Designing an antibody Fv against a NERD domain-containing protein

Our target is a NERD domain-containing protein from Verrucomicrobiota: MVIESIRQFNHAVPFVPYEIHMASGEHYDVPHPDFISISPRGSFVVVIDAKERPHHLNALLIERATLLNGQKRRRLRKRP

Our starting Fv, with each chain numbered sequentially, is: VH: QVQLQESGPGLVKPSETLSLTCTVSGFSITDGAWHWVRQAPGKGLEWLGVIIYQLGARYNTPFTSRLTISVDTSKNQFSLKLSSVTAADTAVYYCARSEQRAFFHWGQGTLVTVSS VL: EIVLTQSPDFQSVTPKEKVTITCRASQSVEFILHWYQQKPDQSPKLLIKHASELASGIPSRFSGSGSGTDFTLTINSLEAEDAATYYCQQGLEYPLTFGQGTKLEIK

Folding the sequences together gives this model.
Amino acid sequence: MVIESIRQFNHAVPFVPYEIHMASGEHYDVPHPDFISISPRGSFVVVIDAKERPHHLNALLIERATLLNGQKRRRLRKRP
Amino acid sequence: QVQLQESGPGLVKPSETLSLTCTVSGFSITDGAWHWVRQAPGKGLEWLGVIIYQLGARYNTPFTSRLTISVDTSKNQFSLKLSSVTAADTAVYYCARSEQRAFFHWGQGTLVTVSS
Amino acid sequence: EIVLTQSPDFQSVTPKEKVTITCRASQSVEFILHWYQQKPDQSPKLLIKHASELASGIPSRFSGSGSGTDFTLTINSLEAEDAATYYCQQGLEYPLTFGQGTKLEIK
């Protein structure tokens, strides 16, 4: 369910940056579709952060994905 | 349908700047991830760098001092400038668009020869 | 930087036979490994995304498998038009890198 929303966000034109919120309370920013990869069966995702560090996220533990507003988008203008 | 086409001089003298433009149709330059990849004759593929309009450019390590990738939103184009070229820079240059860091769309490629 | 090593460098193959090409990464790339086909004087064409997802319009005789460091491209029944050079590419981290290529020829 949430994975399908993430797929839709990734293909949106224009793309709108979003956050992935984990059940643990952690969140991960997706500033562009090139910073997230969904596994073939959708069982997990890899999010690449601004320091090029990969984060392996169990799809069952993803609570929600939330589109970012203009102010939050500006903080993502750093290097990928 | 997304299309990319490289343009620019096919011959560049050593020590000068190689300059190429990729014209994009069917997709806005402001929404994609746009790459330059090259292939020396008879050799493999080498990633040069990427530009994402909102996030800026990132370059492969050996090219950080002499490579610039930029966007012209009014023409829906992105470009490559590679300074101080040598014969080692002779290659076919491709522009490409990625999604999830996989290259779905490629230009036709343009051969650039660095020769006196 | 992540080095991708393909095997074999070259293979001469009889039509209808099964072909296997491997790609080994110097460190884990998770599943973010892609395969391309390049015919002479043409641009590369995406075959497989994310280790095993067949790209749109690619024949079902192509398949991919693997995760972590070891990946395989399989052509189950080779056709004459499959003569080409094949490249793997990792998308986990910059710089994006390609394997050295595997050239397939038809006997």

Every structure here is a computational prediction, and every effect is calculated at the modelled interface rather than measured.

We begin with heavy A102H, in CDR-H3, which is expected to enhance affinity. Neither alanine nor histidine keeps hold of the target, so the effect is presumably indirect. Next door, heavy R101 gains a salt bridge with target D34 and stops packing against target I48. This mutant becomes the reference, the best design so far, on which we build and against which we compare.

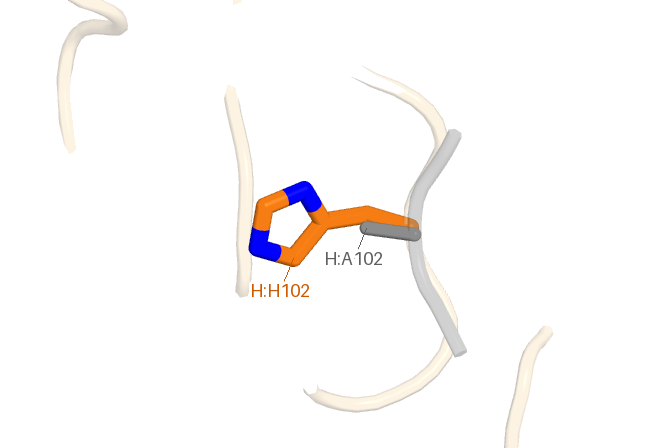
Heavy A102H, with the old side chain gray and the new one orange; target residues, blue in close-ups, are too distant to be drawn here. Here and below, any dashes link polar atoms that lie close in one sampled model; a bond that most other predictions lack is treated as absent in the text.

Next comes heavy Q100E + heavy R101M + light Y94L, and it is predicted to be severely damaging. In the reference, heavy Q100 hydrogen-bonds to target D34 and I38, heavy R101 pairs with D34, and light Y94 rests against target E52. The mutant cannot be placed reliably on the target. Removing a positive charge and adding a negative one beside an aspartate is a plausible cause.

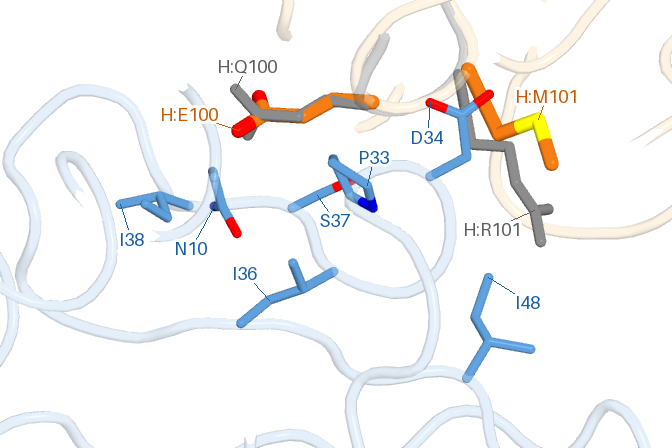
Heavy Q100E + heavy R101M, with target D34, S37, I38 and I48.

With heavy R58S + heavy E99L + heavy Q100K, affinity is expected to fall sharply. No trustworthy complex emerges, so we can only look at what is replaced. Heavy R58 forms a salt bridge with target E52, heavy E99 hydrogen-bonds to target H11, and heavy Q100 bonds to the backbone of target I38. Any of these could matter.

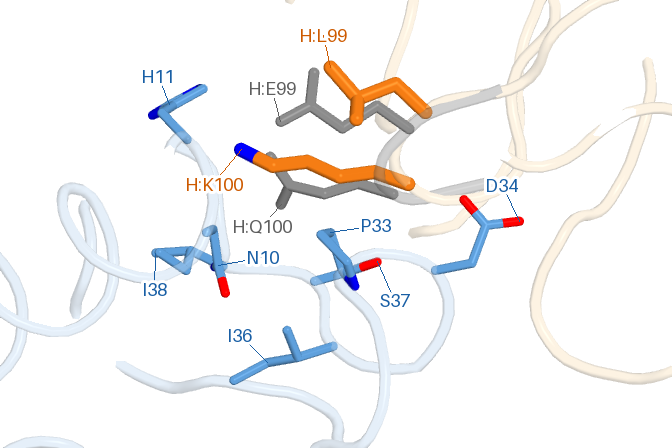
Heavy E99L + heavy Q100K, with target H11, D34, S37 and I38.

Heavy S98R + heavy R101I + light F31N is predicted to be highly damaging, and leaves the binding geometry uncertain. The original heavy residues both bond to target D34, while light F31 lies across target S37 through P40, F44 and V46. A small, polar asparagine is unlikely to cover that surface, so the polar and hydrophobic anchors probably suffer together.

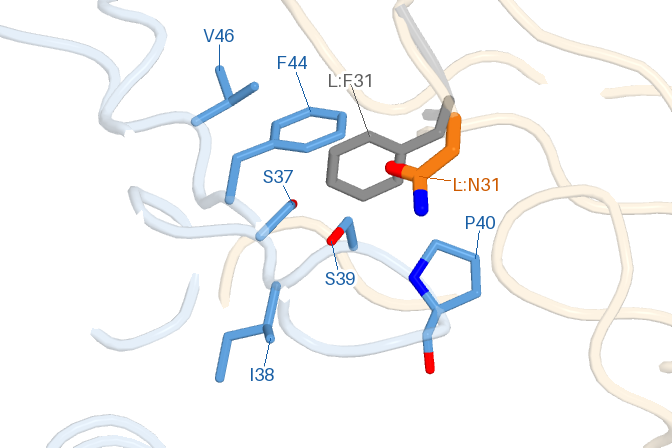
Light F31N, overlaid on the reference pose, with target S37 through P40, F44 and V46.

Now take heavy D31G + heavy L55I + heavy R101H, which is expected to reduce affinity greatly. In the reference, heavy D31 touches target P14, heavy L55 sits against target P31 and F35, and heavy R101 offsets the charge of target D34. Without a dependable model of the mutant complex, we cannot tell which change costs most.

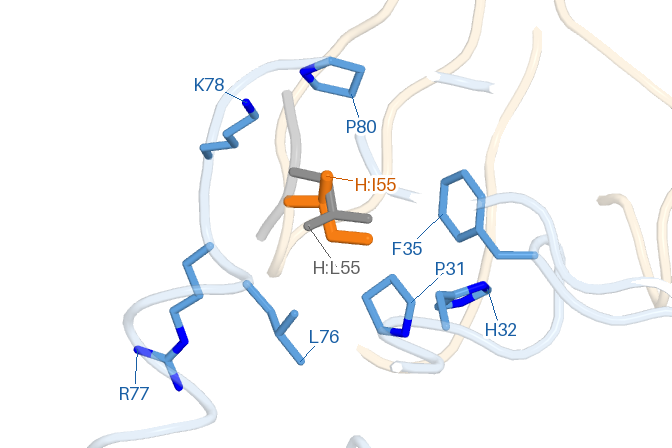
Heavy L55I, with target P31, H32 and F35.

Heavy L55Y, in CDR-H2, is predicted to be tolerated, with about the same result as the reference. Tyrosine keeps the packing against target P31, adds a hydrogen bond to its backbone, and reaches target L76 and R77. But it gives up target F35, and light E30 loses target V46. The gains and losses seem to cancel, and we keep leucine.

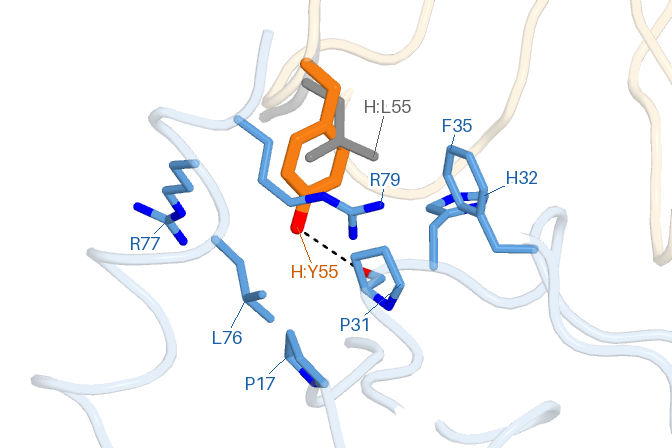
Heavy L55Y, with target P31, F35, L76 and R77.

We turn to heavy Q54K + heavy A57P + heavy E99Y, which is predicted to be advantageous. Like the glutamate, heavy Y99 hydrogen-bonds to target H11 and, through its backbone, to target D34. Its ring also packs against target N10, H11 and P33. Heavy Q54 only grazes the target, neither heavy K54 nor P57 engages it steadily, and heavy Q100 loses its bond to target I38. The ring is the likeliest explanation, though this mutant does not isolate it. All three mutations enter the reference.

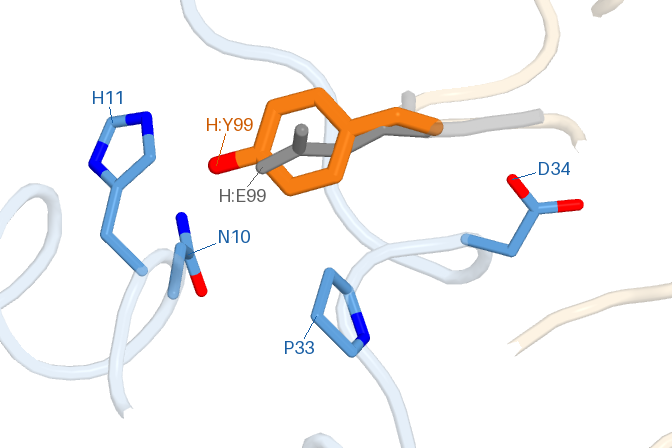
Heavy E99Y, with target N10, H11, P33 and D34.

For heavy D31G + heavy G32R + light S52R, we expect a large reduction in affinity. Heavy R32 takes over the backbone hydrogen bond to target H32, but glycine abandons target P14. Heavy A33 also loses target D34, and heavy I52 and L55 lose target F35, suggesting that the bulky arginine shifts the loops. Light R52 reaches target P40 but brings its positive charge close to target R41.

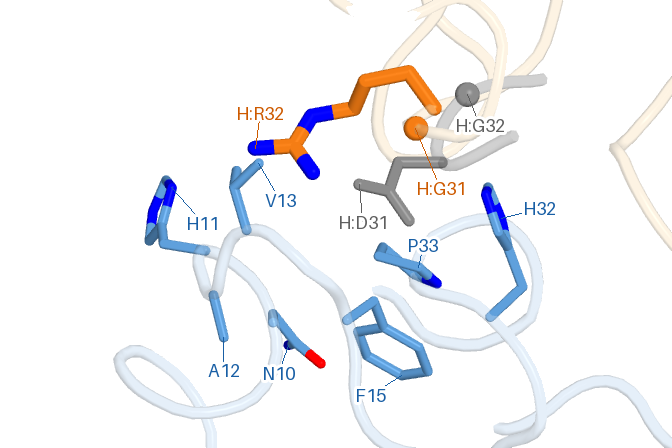
Heavy D31G + heavy G32R, with target V13, F15, H32 and P33.

Heavy D31Y + light F31R + light I32Q is predicted to be very damaging, with no clear way of docking. In the reference, heavy D31 meets target P14, and light F31 and I32 both lean on target S37 and V46. Charged and polar replacements probably suit that largely hydrophobic patch around V46 poorly.

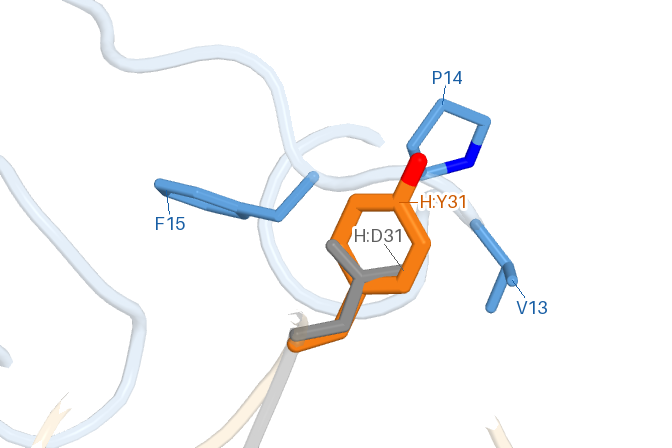
Heavy D31Y, overlaid on the reference pose, with target V13, P14 and F15.

Consider heavy K54D + light F31M + light I32Y. It is expected to reduce affinity steeply, and its position on the target is unresolved. Heavy K54 has no stable contact to lose, although its charge is reversed. The light chain trades a flat ring for a flexible chain and puts extra bulk beside target S37 and V46, so shape may matter as well as hydrophobicity.

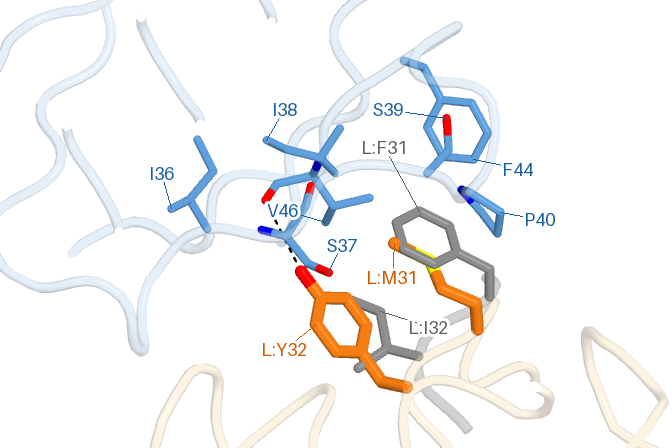
Light F31M + light I32Y, with target S37, P40, F44 and V46.

Heavy D31Y + light E30H + light I32N is predicted to be damaging. Heavy Y31 keeps the old contacts and adds target V13. Light H30 packs against target H56 instead of hydrogen-bonding to it, and light N32 bonds to target S37, but both let go of target V46. Heavy R101 also loses its salt bridge with target D34. The penalty is milder than in the earlier heavy D31Y mutant, perhaps because light F31 survives.

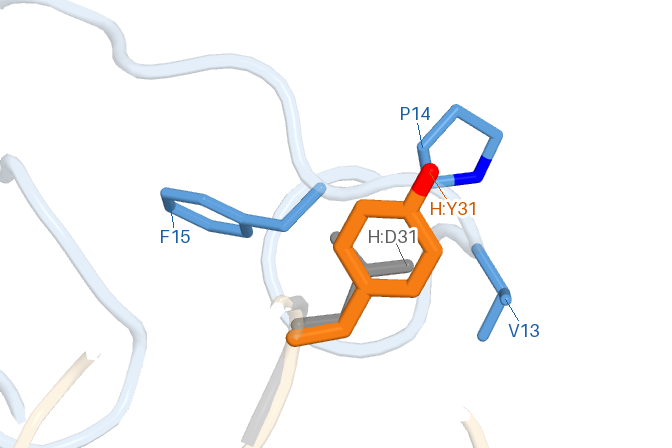
Heavy D31Y, with target V13, P14 and F15.

Our next mutant, heavy Y99E + heavy Q100E + light Y94L, is expected to reduce affinity substantially. Heavy E99 loses the tyrosine's contacts and merely brushes target D34. Heavy E100 reaches target S37 and I38, and light L94 still touches target E52. Losing the ring while placing two carboxylates near target D34 could account for the result.

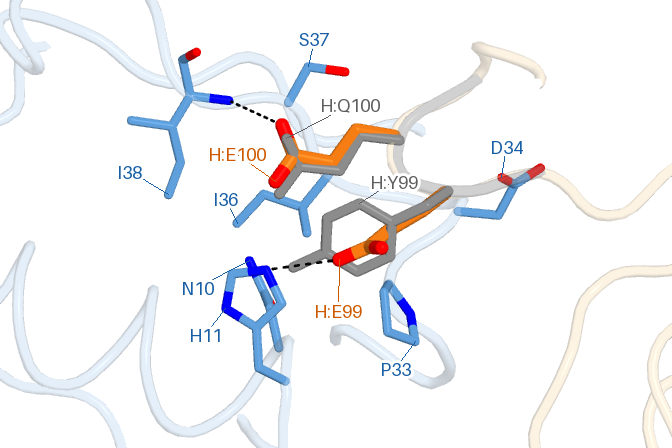
Heavy Y99E + heavy Q100E, with target H11, P33, D34, S37 and I38.

For heavy I52Y + heavy Y99F + heavy R101Y, the prediction is strongly damaging. Heavy Y52 adds a hydrogen bond to target D34. Heavy F99 keeps the ring packing but loses its bonds to target H11 and D34, and heavy Y101 cannot form the arginine's salt bridges with target D34 and E52. Aromatic bulk apparently does not replace those polar interactions.

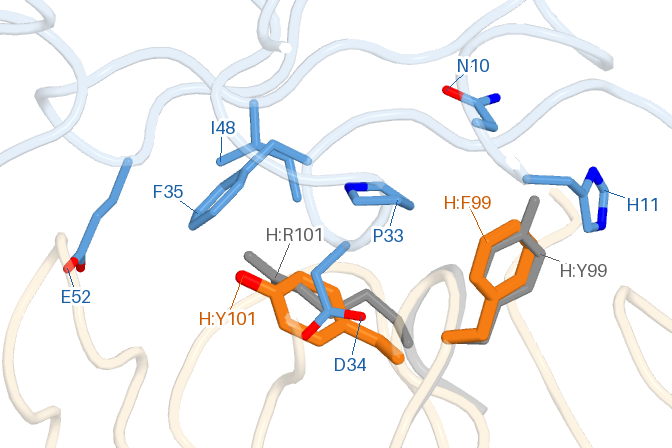
Heavy Y99F + heavy R101Y, with target H11, P33, D34, I48 and E52.

Light I32L is expected to leave affinity essentially unchanged. Leucine lies against target S37 and V46 just as isoleucine does, which suggests that either aliphatic shape fits. The reference stays as it is.

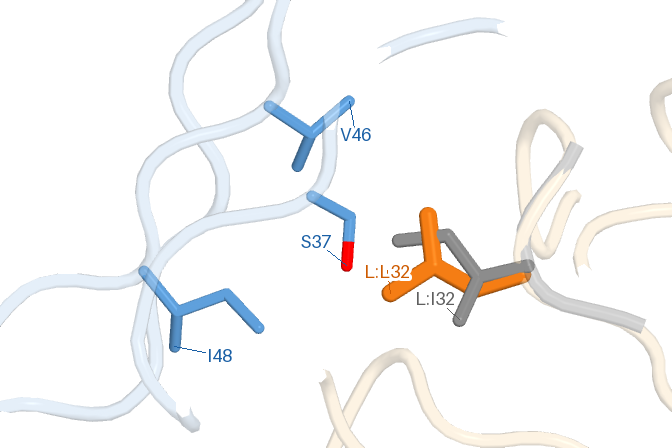
Light I32L, with target S37, V46 and I48.

Then we have heavy S98H + heavy Y99V + light E30V, predicted to be severely damaging. Heavy H98 still hydrogen-bonds to target D34, and light V30 packs against target F44 and H56, giving up target V46 and the bond to H56. Heavy V99 no longer reaches target N10, H11 or P33. That is the most visible loss, although the other mutations may contribute.

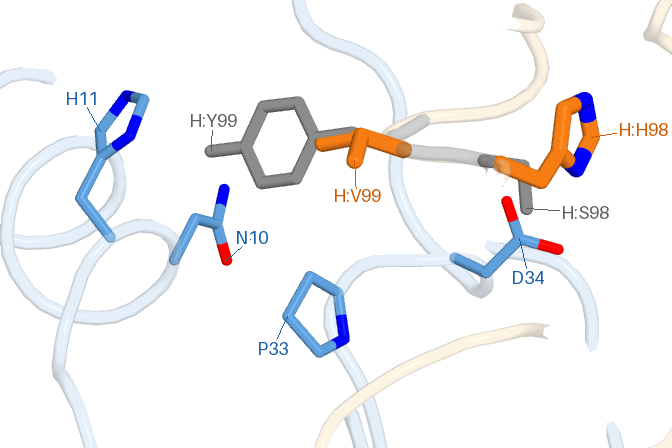
Heavy S98H + heavy Y99V, with target N10, H11, P33 and D34.

On its own, heavy R101H is expected to reduce affinity. Histidine still touches target D34 and bonds to its backbone, but the salt bridges with target D34 and E52 disappear, as does the packing against target I48. Histidine is shorter and mostly neutral, so we infer that arginine's reach and charge matter. That fits the poor predictions for the mutants carrying methionine, isoleucine or tyrosine here.

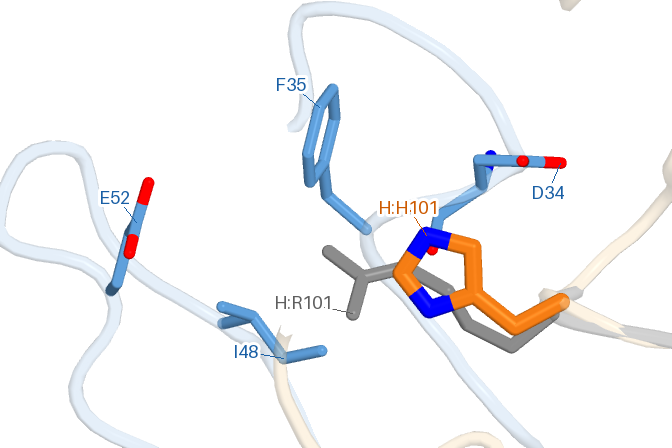
Heavy R101H, with target D34, F35, I48 and E52.

Light E30H + light I32L + light E93Y is expected to enhance affinity. Light Y93 settles against target P54, where glutamate makes no lasting contact. Light H30 packs against target H56, giving up the hydrogen bond and target V46, while light L32 preserves its predecessor's contacts. Elsewhere, heavy F27 gains target V13, and heavy R101 and light Y94 release target E52. Since light I32L alone is neutral, the other mutations are likelier sources of the gain, but neither is isolated. We carry all three into the reference.

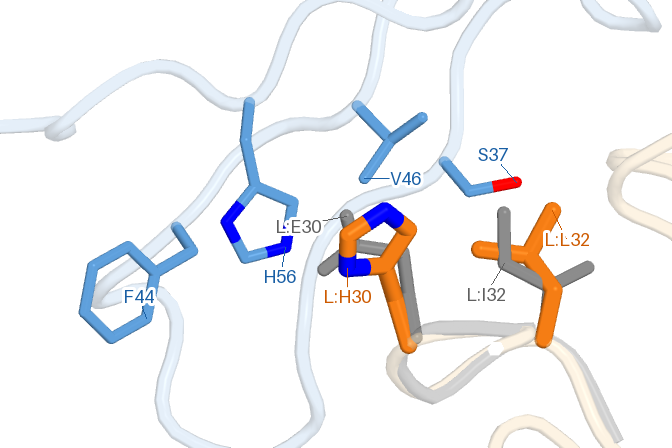
Light E30H + light I32L, with target S37, F44, V46 and H56.

Heavy Y99E, by itself, is predicted to be damaging. The packing against target N10, H11 and P33 goes, along with the hydrogen bond to H11, leaving only a glancing contact with target D34. Heavy Q100 regains its bond to target I38, while heavy F27 loses target V13. This single change supports the idea that tyrosine contributes to the earlier gain, and we keep it.

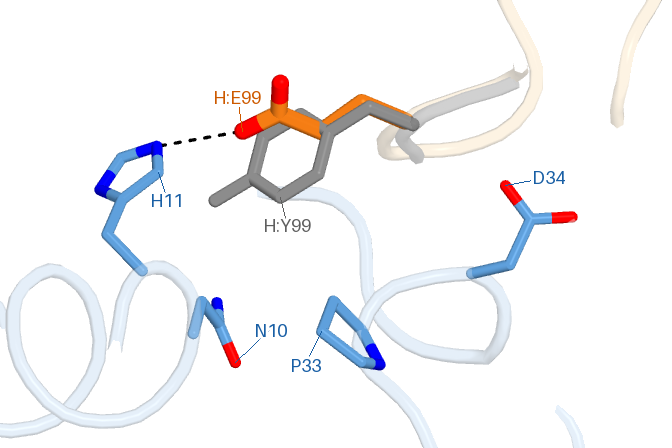
Heavy Y99E, with target N10, H11, P33 and D34.

The best design overall combines heavy Q54K + A57P + E99Y + A102H with light E30H + I32L + E93Y. Its interface is modelled with confidence, and the combination is expected to enhance affinity greatly over the start.

Its sequence is: VH: QVQLQESGPGLVKPSETLSLTCTVSGFSITDGAWHWVRQAPGKGLEWLGVIIYKLGPRYNTPFTSRLTISVDTSKNQFSLKLSSVTAADTAVYYCARSYQRHFFHWGQGTLVTVSS VL: EIVLTQSPDFQSVTPKEKVTITCRASQSVHFLLHWYQQKPDQSPKLLIKHASELASGIPSRFSGSGSGTDFTLTINSLEAEDAATYYCQQGLYYPLTFGQGTKLEIK

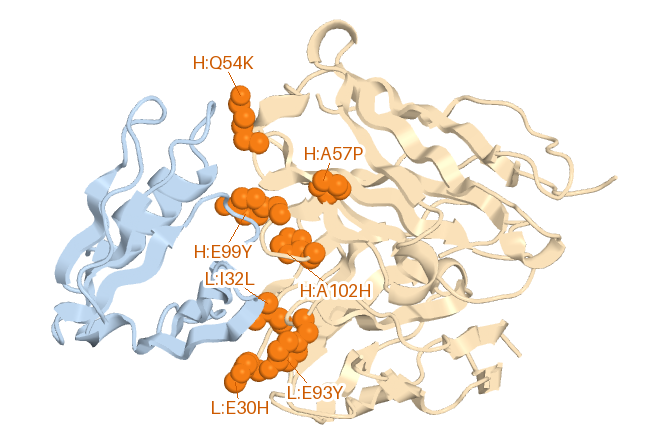
The whole final complex, with the target pale blue, the binder pale orange, and side chains that differ from the start as orange spheres.

So what does this target want from a binder? The predictions favor a polar grip on target D34, with a hydrogen bond from serine at heavy 98, the backbone of heavy Q100, and a long, positive arginine at heavy 101. Beside these, they favor tyrosine at heavy 99, which both covers target N10, H11 and P33 and bonds to H11. Heavy I52 and L55 supply hydrophobic packing around target F35, and heavy R58 answers the charge of target E52.

On the light chain, the predictions favor phenylalanine at 31 and isoleucine or leucine at 32, over target S37 through P40 and V46. Rings at light 30 and 93 meet target H56 and P54, though the evidence for them, as for light F31, comes from combined mutations.

The predictions argue against replacing heavy R101 or stripping the ring from heavy 99. More tentatively, they argue against acidic residues near target D34, positive charge near target R41, bulk at heavy 32, and polar side chains at light 31 and 32.